Mutations in a nanobody designed against a DUF4065 domain-containing protein

The target is a DUF4065 domain-containing protein from Bacillota, possibly a single domain of it.

Target sequence: MGNEYNVLDIAKYVIYYCTKKGYLITNLKLQKILYFIQAIFLVNTGSPCFKEEIEAWDFGPVVPEVYHEYKFFGNSNIFLEDEDIPYINKEDKKLMKSMIDECSDYSAAELVSLTHKQAPWKKAYKKYYNNVISKESIREYFED

Starting nanobody, numbered sequentially like the target: EVQLVESGGGLVQAGGSLRLSCVASGIAIYFREFAWYRQPPGNERDWVATIQFKDTDYADSVKGRFTVSRDNAKNTLYLQMNSLEPEDTATYYCWDDRKKIWGQGTLVTVSS

Predicted complex (target, then binder):
Amino acid sequence: MGNEYNVLDIAKYVIYYCTKKGYLITNLKLQKILYFIQAIFLVNTGSPCFKEEIEAWDFGPVVPEVYHEYKFFGNSNIFLEDEDIPYINKEDKKLMKSMIDECSDYSAAELVSLTHKQAPWKKAYKKYYNNVISKESIREYFED
Amino acid sequence: EVQLVESGGGLVQAGGSLRLSCVASGIAIYFREFAWYRQPPGNERDWVATIQFKDTDYADSVKGRFTVSRDNAKNTLYLQMNSLEPEDTATYYCWDDRKKIWGQGTLVTVSS
């Protein structure tokens, strides 16, 4: 079943997995991957992967705490090779890996475009506001 | 390795229904764009329908009769075909637009 994780730990895991797989990842792409990880958890496990809110920004969904943690990198790729890898149970890790692998076929810009076409971001987004994209909105859009 | 495997084709009378399946392996299907195409005997492949998440689109010739859907838990895409006509006779293919990969196809024959 789904555990609820700290989003900074999940971000760290995503970066680690991308580094190990040779997937390039920027702060912008990290935000989109976290959004899709939250979506897959809400649908497949019935519980959020992390409690932290996702907001509708100009360039798509963003988890502000993670955005600010990695802001130093600007638009550069982020790597994590040596690390305290946070604990994530085996089934949750499998689910995260599948989503990270799928996202790695897309550029950050392509993922931004994808989120711009989808109801959760569209319904929450308002220029100059950082409205929350609710977990329910995400669940409703991605569930079968 | 990414694979798409179609099934559910067969012989059906005009006015009948069939449901085609496309099972994806080696990829998750959550937000990836997939399409159904069909190739009538002796013709080129024609676009039938597209799905990305809940966003769907259809060729005019099939609107109202065909419905594309997905089951993320089974990693499977569906094409529900109702009110079939002889003109719907074709080999139906599943297409992963990102990977540019076709399935093997499944033959649908609609008899008058």
């Amino acid at each position: 079943m789904g555990n609820e994780y700290n989003v900074l730990d999940i971000a760290k895991y995503v970066i680690y997995y991308c580094t190990k797989k040779g997937y390039l990842i920027t702060n912008l792409k990290l935000q989109k991957i976290l959004y899709f990880i939250q979506a897959i958890f809400l649908v497949n496990t019935g519980s959020p992967c992390f409690k932290e809110e996702i907001e509708a920004w100009d360039f798509g969904p963003v988890v502000p705490e993670v955005y600010h943690e990695y802001k130093f990198f600007g638009n550069s790729n982020i790597f994590l090779e040596d690390e305290d890898i946070p604990y994530i149970n085996k089934e949750d890790k499998k689910l995260m890996k599948s989503m990270i692998d799928e996202c790695s076929d897309y550029s950050a810009a392509e993922l931004v475009s994808l989120t711009h076409k989808q109801a959760p971001w569209k319904k929450a987004y308002k220029k100059y506001y950082n409205n929350v994209i609710s977990k329910e909105s995400i669940r409703e859009y991605f569930e079968d | 390795e990414v694979q798409l495997v179609e099934s559910g084709g067969g012989l059906v009378q005009a006015g009948g229904s069939l449901r085609l399946s496309c099972v994806a392996s080696g990829i998750a299907i959550y937000f990836r764009e997939f399409a159904w195409y069909r190739q009538p005997p002796g013709n080129e492949r024609d676009w039938v329908a597209t799905i990305q998440f809940k966003d769907t689109d259809y060729a005019d010739s099939v609107k109202g009769r065909f419905t594309v859907s997905r089951d993320n838990a089974k990693n499977t895409l569906y094409l529900q075909m109702n009110s079939l006509e002889p003109e719907d006779t074709a080999t139906y293919y599943c297409w992963d637009d990102r990977k540019k990969i076709w399935g093997q196809g499944t033959l649908v024959t609609v008899s008058s």

All structures and outcomes described here are model predictions, not experimental results.

The first mutant carries Y30→P in CDR1 and K54→S in CDR2, and the model predicts impaired binding. In the parent, here the starting design, Y30 rests against target I40 and M99 and hydrogen-bonds to N44, while K54 lies on target Y141 and hydrogen-bonds to the backbone of E140 and E143. The mutant cannot be placed reliably on the target. Both replacements are shorter and proline constrains the loop, so either could be responsible.

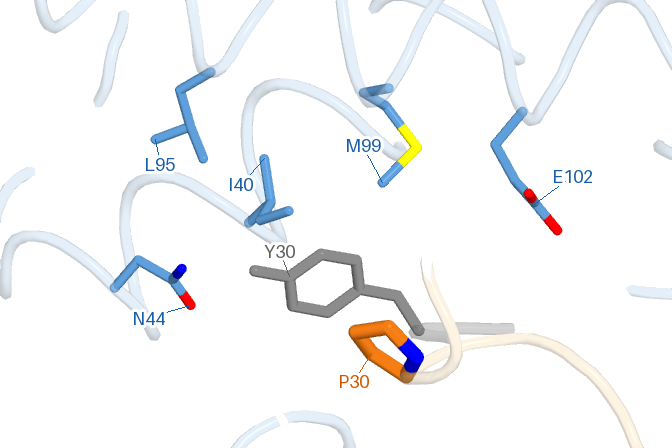
Y30→P near target I40, N44 and M99, with the old side chain gray, the new one orange and target residues blue. Only one of the repeated predictions is pictured each time, with dashes for its possible hydrogen bonds; the discussion ignores those that don't recur across predictions.

Of the parent and a mutant with A28→Y in CDR1, F53→M in CDR2 and K99→L in CDR3, the predicted better binder is the parent. There, A28 touches target E102, F53 sits among target F36, L114, Q118, Y141 and F142, and K99 forms a salt bridge with target D105. Leucine cannot supply that charge, but with no dependable model of the mutant complex, the cause remains open.

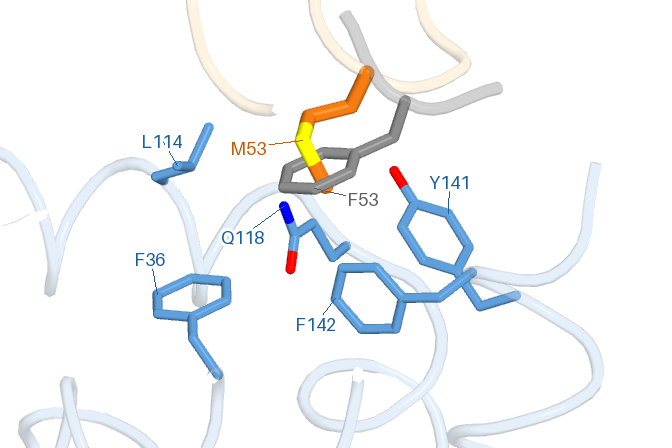
F53→M near target F36, L114, Y141 and F142.

The nanobody bearing A28→L and, in CDR3, R98→L is predicted to engage the target about as tightly as the parent does. L28 keeps the contact with target E102 and extends to I40 and M99. L98 still lies against target D105 and Y106 but lacks the arginine's salt bridge to E110 and hydrogen bond to the D105 backbone. Binder F53 also loses contact with target F36. Added nonpolar packing may offset these losses, and the parent is retained.

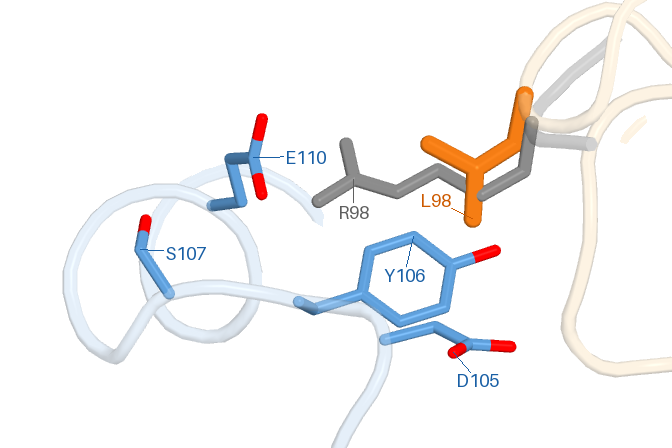
R98→L near target D105, Y106 and E110.

The prediction for I29→R in CDR1 together with K54→V is weakened binding. I29 only grazes target E102 in the parent, whereas K54 bonds to the backbone of target E140 and E143, which a valine side chain cannot do. No reliable pose emerges. Both mutants lacking K54 have fared worse, suggesting that the lysine is useful, although each carries a second change.

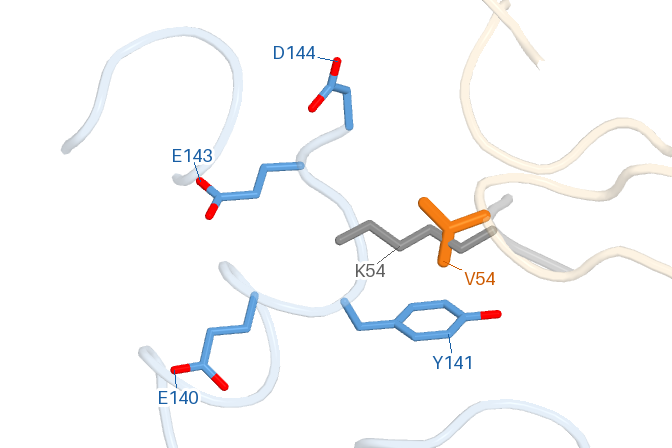
K54→V near target E140, Y141, E143 and D144.

For F31→Y in CDR1 with F53→L, the model predicts greatly impaired binding. The parent's F31 is surrounded by target F36, M99, E102, C103, Y106, L111 and L114, a largely nonpolar, mostly helical pocket where an added hydroxyl might be costly. Leucine also removes the ring that F53 sets against target Y141 and F142. The mutant's placement is too uncertain to separate these effects.

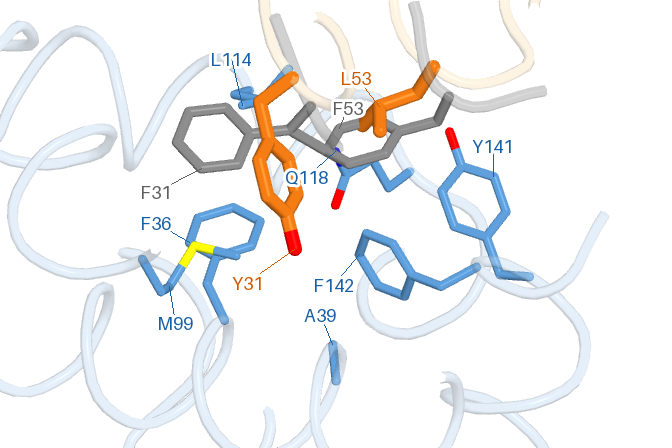
F31→Y and F53→L near target F36, M99, L114, Y141 and F142.

Between the parent and the F31→P, F53→Y mutant, the predicted better binder is the parent, by a wide margin. The model finds no trustworthy arrangement for the mutant. Proline would probably leave much of the pocket around target F36 and L114 empty and could distort CDR1, while tyrosine adds a polar group to the ring that faced target Y141 and F142.

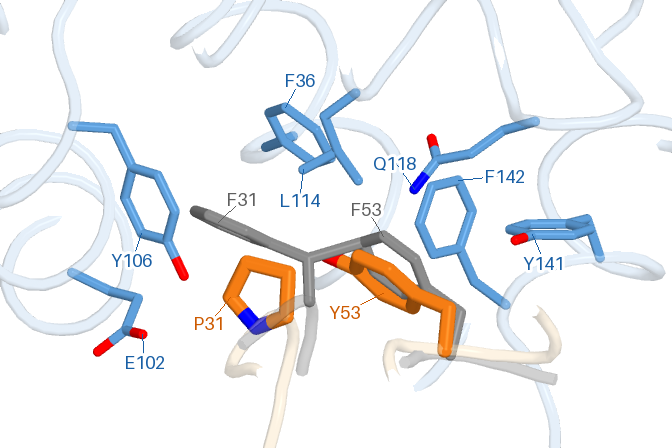
F31→P and F53→Y near target F36, Y106, L114, Y141 and F142.

The nanobody bearing I29→T and Y30→R is expected to engage the target about as tightly as the parent does. T29, like the isoleucine, only brushes target E102. R30 gives up the tyrosine's contacts with target I40, M99 and N44 for a salt bridge and a backbone hydrogen bond with E102. Elsewhere, binder F53 loses target F36, and binder D71 no longer lies close to the like-charged target D144. Gains and losses appear to balance, and neither mutation is kept.

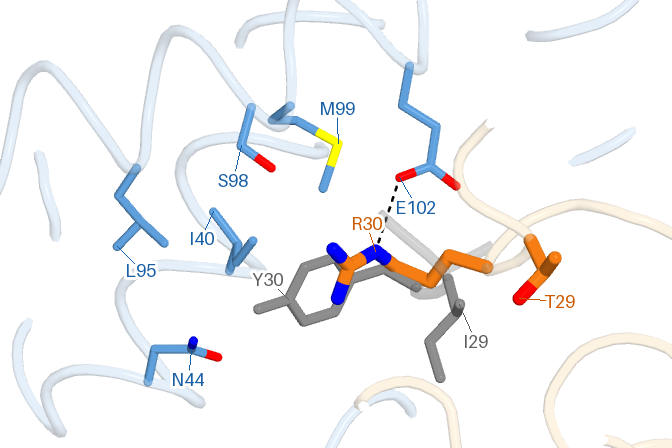
Y30→R and I29→T near target I40, N44, M99 and E102.

The expectation for R32→F in CDR1 with R98→W is that binding weakens sharply. In the parent, R32 forms salt bridges with target E102 and D105, and R98 with target E110. Aromatic rings cannot pair with these carboxylates in the same way, and the mutant has no convincing pose. Since losing R98 was tolerated in the leucine mutant, the loss of R32 or the bulk of tryptophan is the likelier cause.

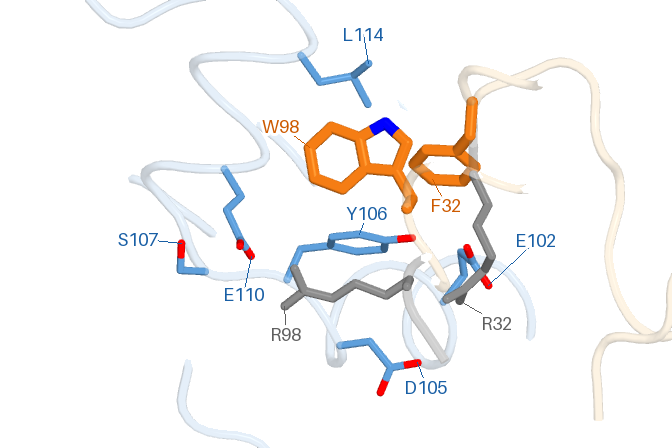
R98→W and R32→F near target E102, D105, Y106 and E110.

For A28→I with Y30→F, the model predicts improved binding. I28 reaches target S98 and M99 in addition to E102. F30 forfeits the hydrogen bond to target N44 but keeps I40 and M99 and gains A39, V43 and F142. Both side chains cover more of this mostly nonpolar helical surface, which plausibly outweighs the lost bond, though their separate contributions are unknown. This mutant becomes the parent.

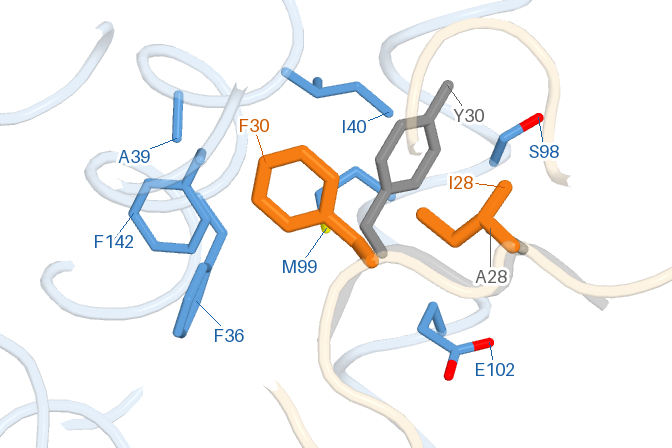
Y30→F and A28→I near target A39, I40, S98, M99 and F142.

Of the new parent and its I28→V, F31→H mutant, the predicted better binder is the parent. V28 still meets target S98 and E102 but falls short of M99. H31 keeps target F36, Y106 and L114 while losing M99, E102, C103 and L111. The smaller, more polar ring appears to fill the pocket poorly, though the shorter residue at position 28 may contribute.

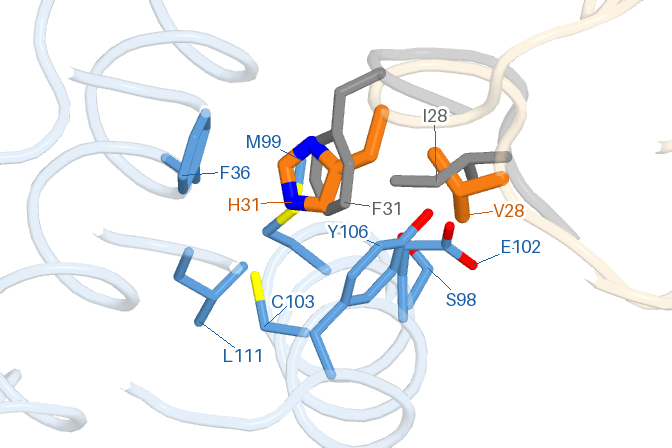
F31→H and I28→V near target F36, M99, C103, Y106 and L111.

The nanobody bearing F30→L, R32→E and K99→Q is predicted to engage the target far less tightly than the parent does. Its position on the target is unresolved. Glutamate would put a negative charge where R32 paired with target E102 and D105, and glutamine removes the charge with which K99 paired with D105. Repulsion is a reasonable explanation, but leucine may also cover less of the target surface between A39 and F142.

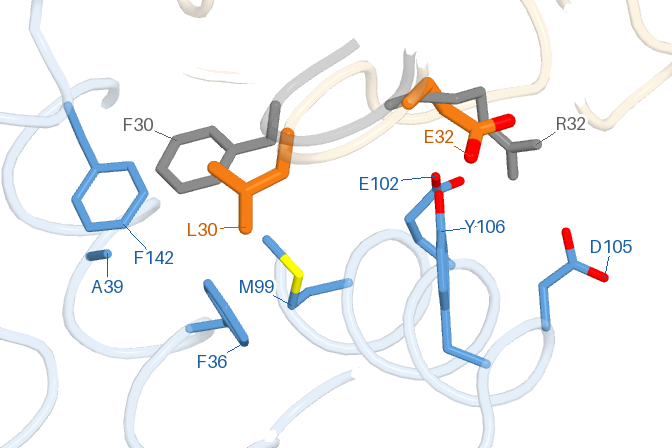
F30→L and R32→E, with the mutant laid onto the parent's pose, near target A39, M99, E102, D105 and F142.

The prediction is that F30→V with F53→L weakens binding. V30 retains only target F142, losing A39, I40, V43 and M99. L53 holds target Q118 and Y141 but loses F36 and F142, and binder I28 no longer rests on target E102. Thinner nonpolar packing probably accounts for the result, with the larger loss of contact at position 30.

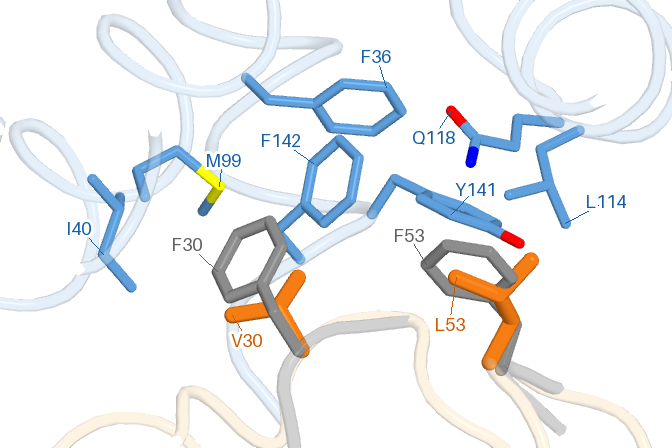
F53→L and F30→V near target F36, I40, M99, Y141 and F142.

For I28→Q with Q52→E in CDR2, the model predicts impaired binding. Q28 trades target M99 for I40, hydrogen-bonds to S98 and makes a backbone hydrogen bond with E102. Position 52, formerly in marginal contact with target L114, gains a salt bridge to target K117. These contacts do not explain the decline, although the cost of stripping water from polar groups may play a part.

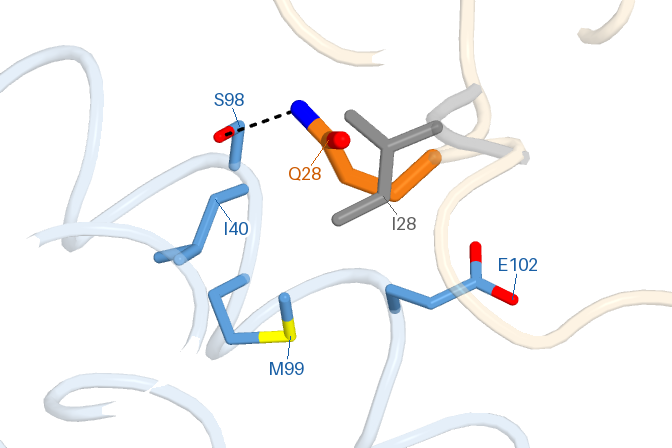
I28→Q near target I40, S98, M99 and E102.

Between the parent and the F31→V, R32→Y mutant, the parent is predicted to be much the better binder. The mutant yields no credible bound structure. Valine is nonpolar but probably too short to span the pocket lined by target F36, C103 and L111, and tyrosine cannot replace the salt bridges from R32 to target E102 and D105.

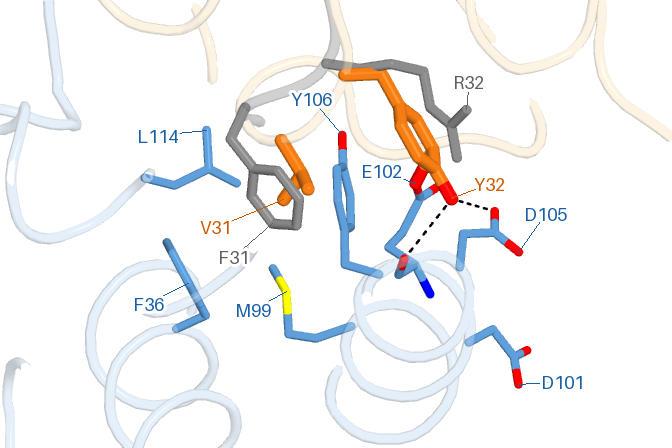
F31→V and R32→Y near target F36, E102, D105, Y106 and L114.

The nanobody bearing F30→Y and F31→Y is expected to engage the target far less tightly than the parent does. Each mutation adds a hydroxyl to a ring in nonpolar surroundings, F30 by target V43 and F142, and F31 by target C103 and L114. No pose is modelled with confidence. The starting design accommodated Y30, so suspicion falls on Y31 or on the combination.

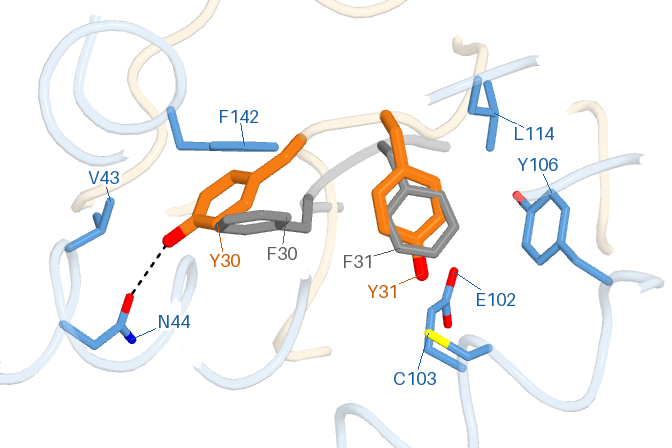
F31→Y and F30→Y near target V43, N44, C103, L114 and F142.

The prediction for I28→T, F53→V and K99→R together is that binding strengthens greatly. T28 exchanges the isoleucine's packing for a backbone hydrogen bond with target E102. V53 keeps target Y141 and F142 but releases F36 and Q118. R99 preserves the salt bridge to target D105 and now also packs against it, while binder R98 loses a salt bridge to that residue. Binder K54 and framework R70 gain hydrogen bonds to the backbone of target E143 and F142, respectively. The compact valine may let the nanobody settle closer to the target's C-terminus, but no mutation is isolated. All three pass into the new parent.

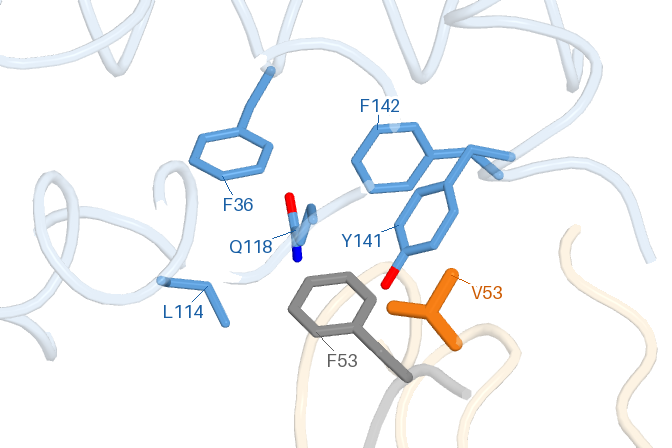
F53→V near target F36, Q118, Y141 and F142.

For T28→I with R98→K, the model predicts improved binding. I28 regains its packing on target S98, M99 and E102 in place of the backbone hydrogen bond. K98 reproduces the arginine's contacts, lying against target D105 and Y106, bonding to the D105 backbone and pairing with E110. The restored packing is thus the more visible explanation, although the lysine may also help. This mutant becomes the parent.

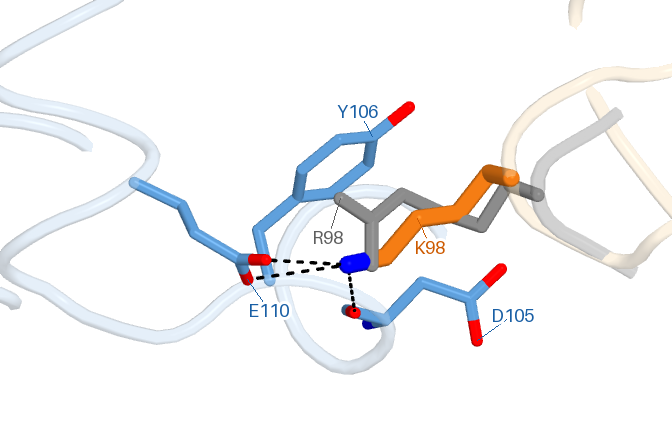
R98→K near target D105, Y106 and E110.

Of this parent and its F31→Y, R32→T mutant, the predicted better binder is the parent. Y31 contacts the same target residues as phenylalanine, so the pocket can hold it, perhaps at the price of burying a hydroxyl. T32 replaces the salt bridges to target E102 and D105 with hydrogen bonds to E102 and Y106. Binder I28 gains a backbone hydrogen bond and binder R99 a salt bridge, both with target E102, but these apparently do not compensate.

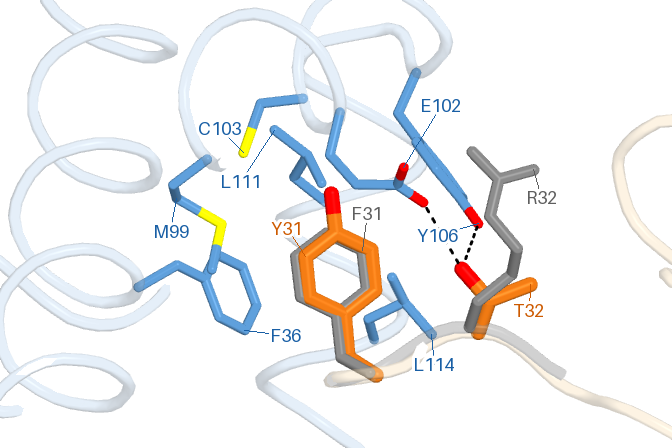
F31→Y and R32→T near target F36, M99, E102, C103 and Y106.

The best design overall carries A28→I, Y30→F, F53→V, R98→K and K99→R. It is predicted to bind far better than the starting nanobody, and its interface is modelled with confidence.

Final sequence: EVQLVESGGGLVQAGGSLRLSCVASGIIIFFREFAWYRQPPGNERDWVATIQVKDTDYADSVKGRFTVSRDNAKNTLYLQMNSLEPEDTATYYCWDDKRKIWGQGTLVTVSS

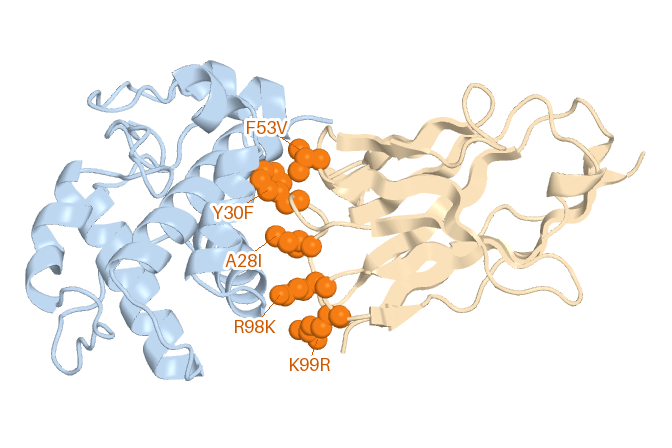
The final complex, with the target pale blue, the nanobody pale orange and side chains that differ from the start as orange spheres.

The predictions favor a nonpolar CDR1 core, with binder F31 in the pocket around target F36, C103, L111 and L114, F30 on the helix bearing target A39, I40 and V43, and I28 against target S98 and M99. Alongside it, they favor positive side chains at binder positions 32, 98 and 99, facing target E102, D105 and E110, although the charge at 98 appears less critical. At the target's C-terminus, the favored arrangement is a compact V53 on target Y141 and F142, with binder K54, R70 and N72 bonding to the stretch from F142 to D144.

Most of these preferences are inferred from combined mutations. With that caution, the predictions argue against replacing binder F31, even with tyrosine, removing or reversing the charge of R32, shortening K54, or putting proline or a smaller aliphatic residue at position 30. New hydrogen bonds and salt bridges do not by themselves ensure better predicted binding.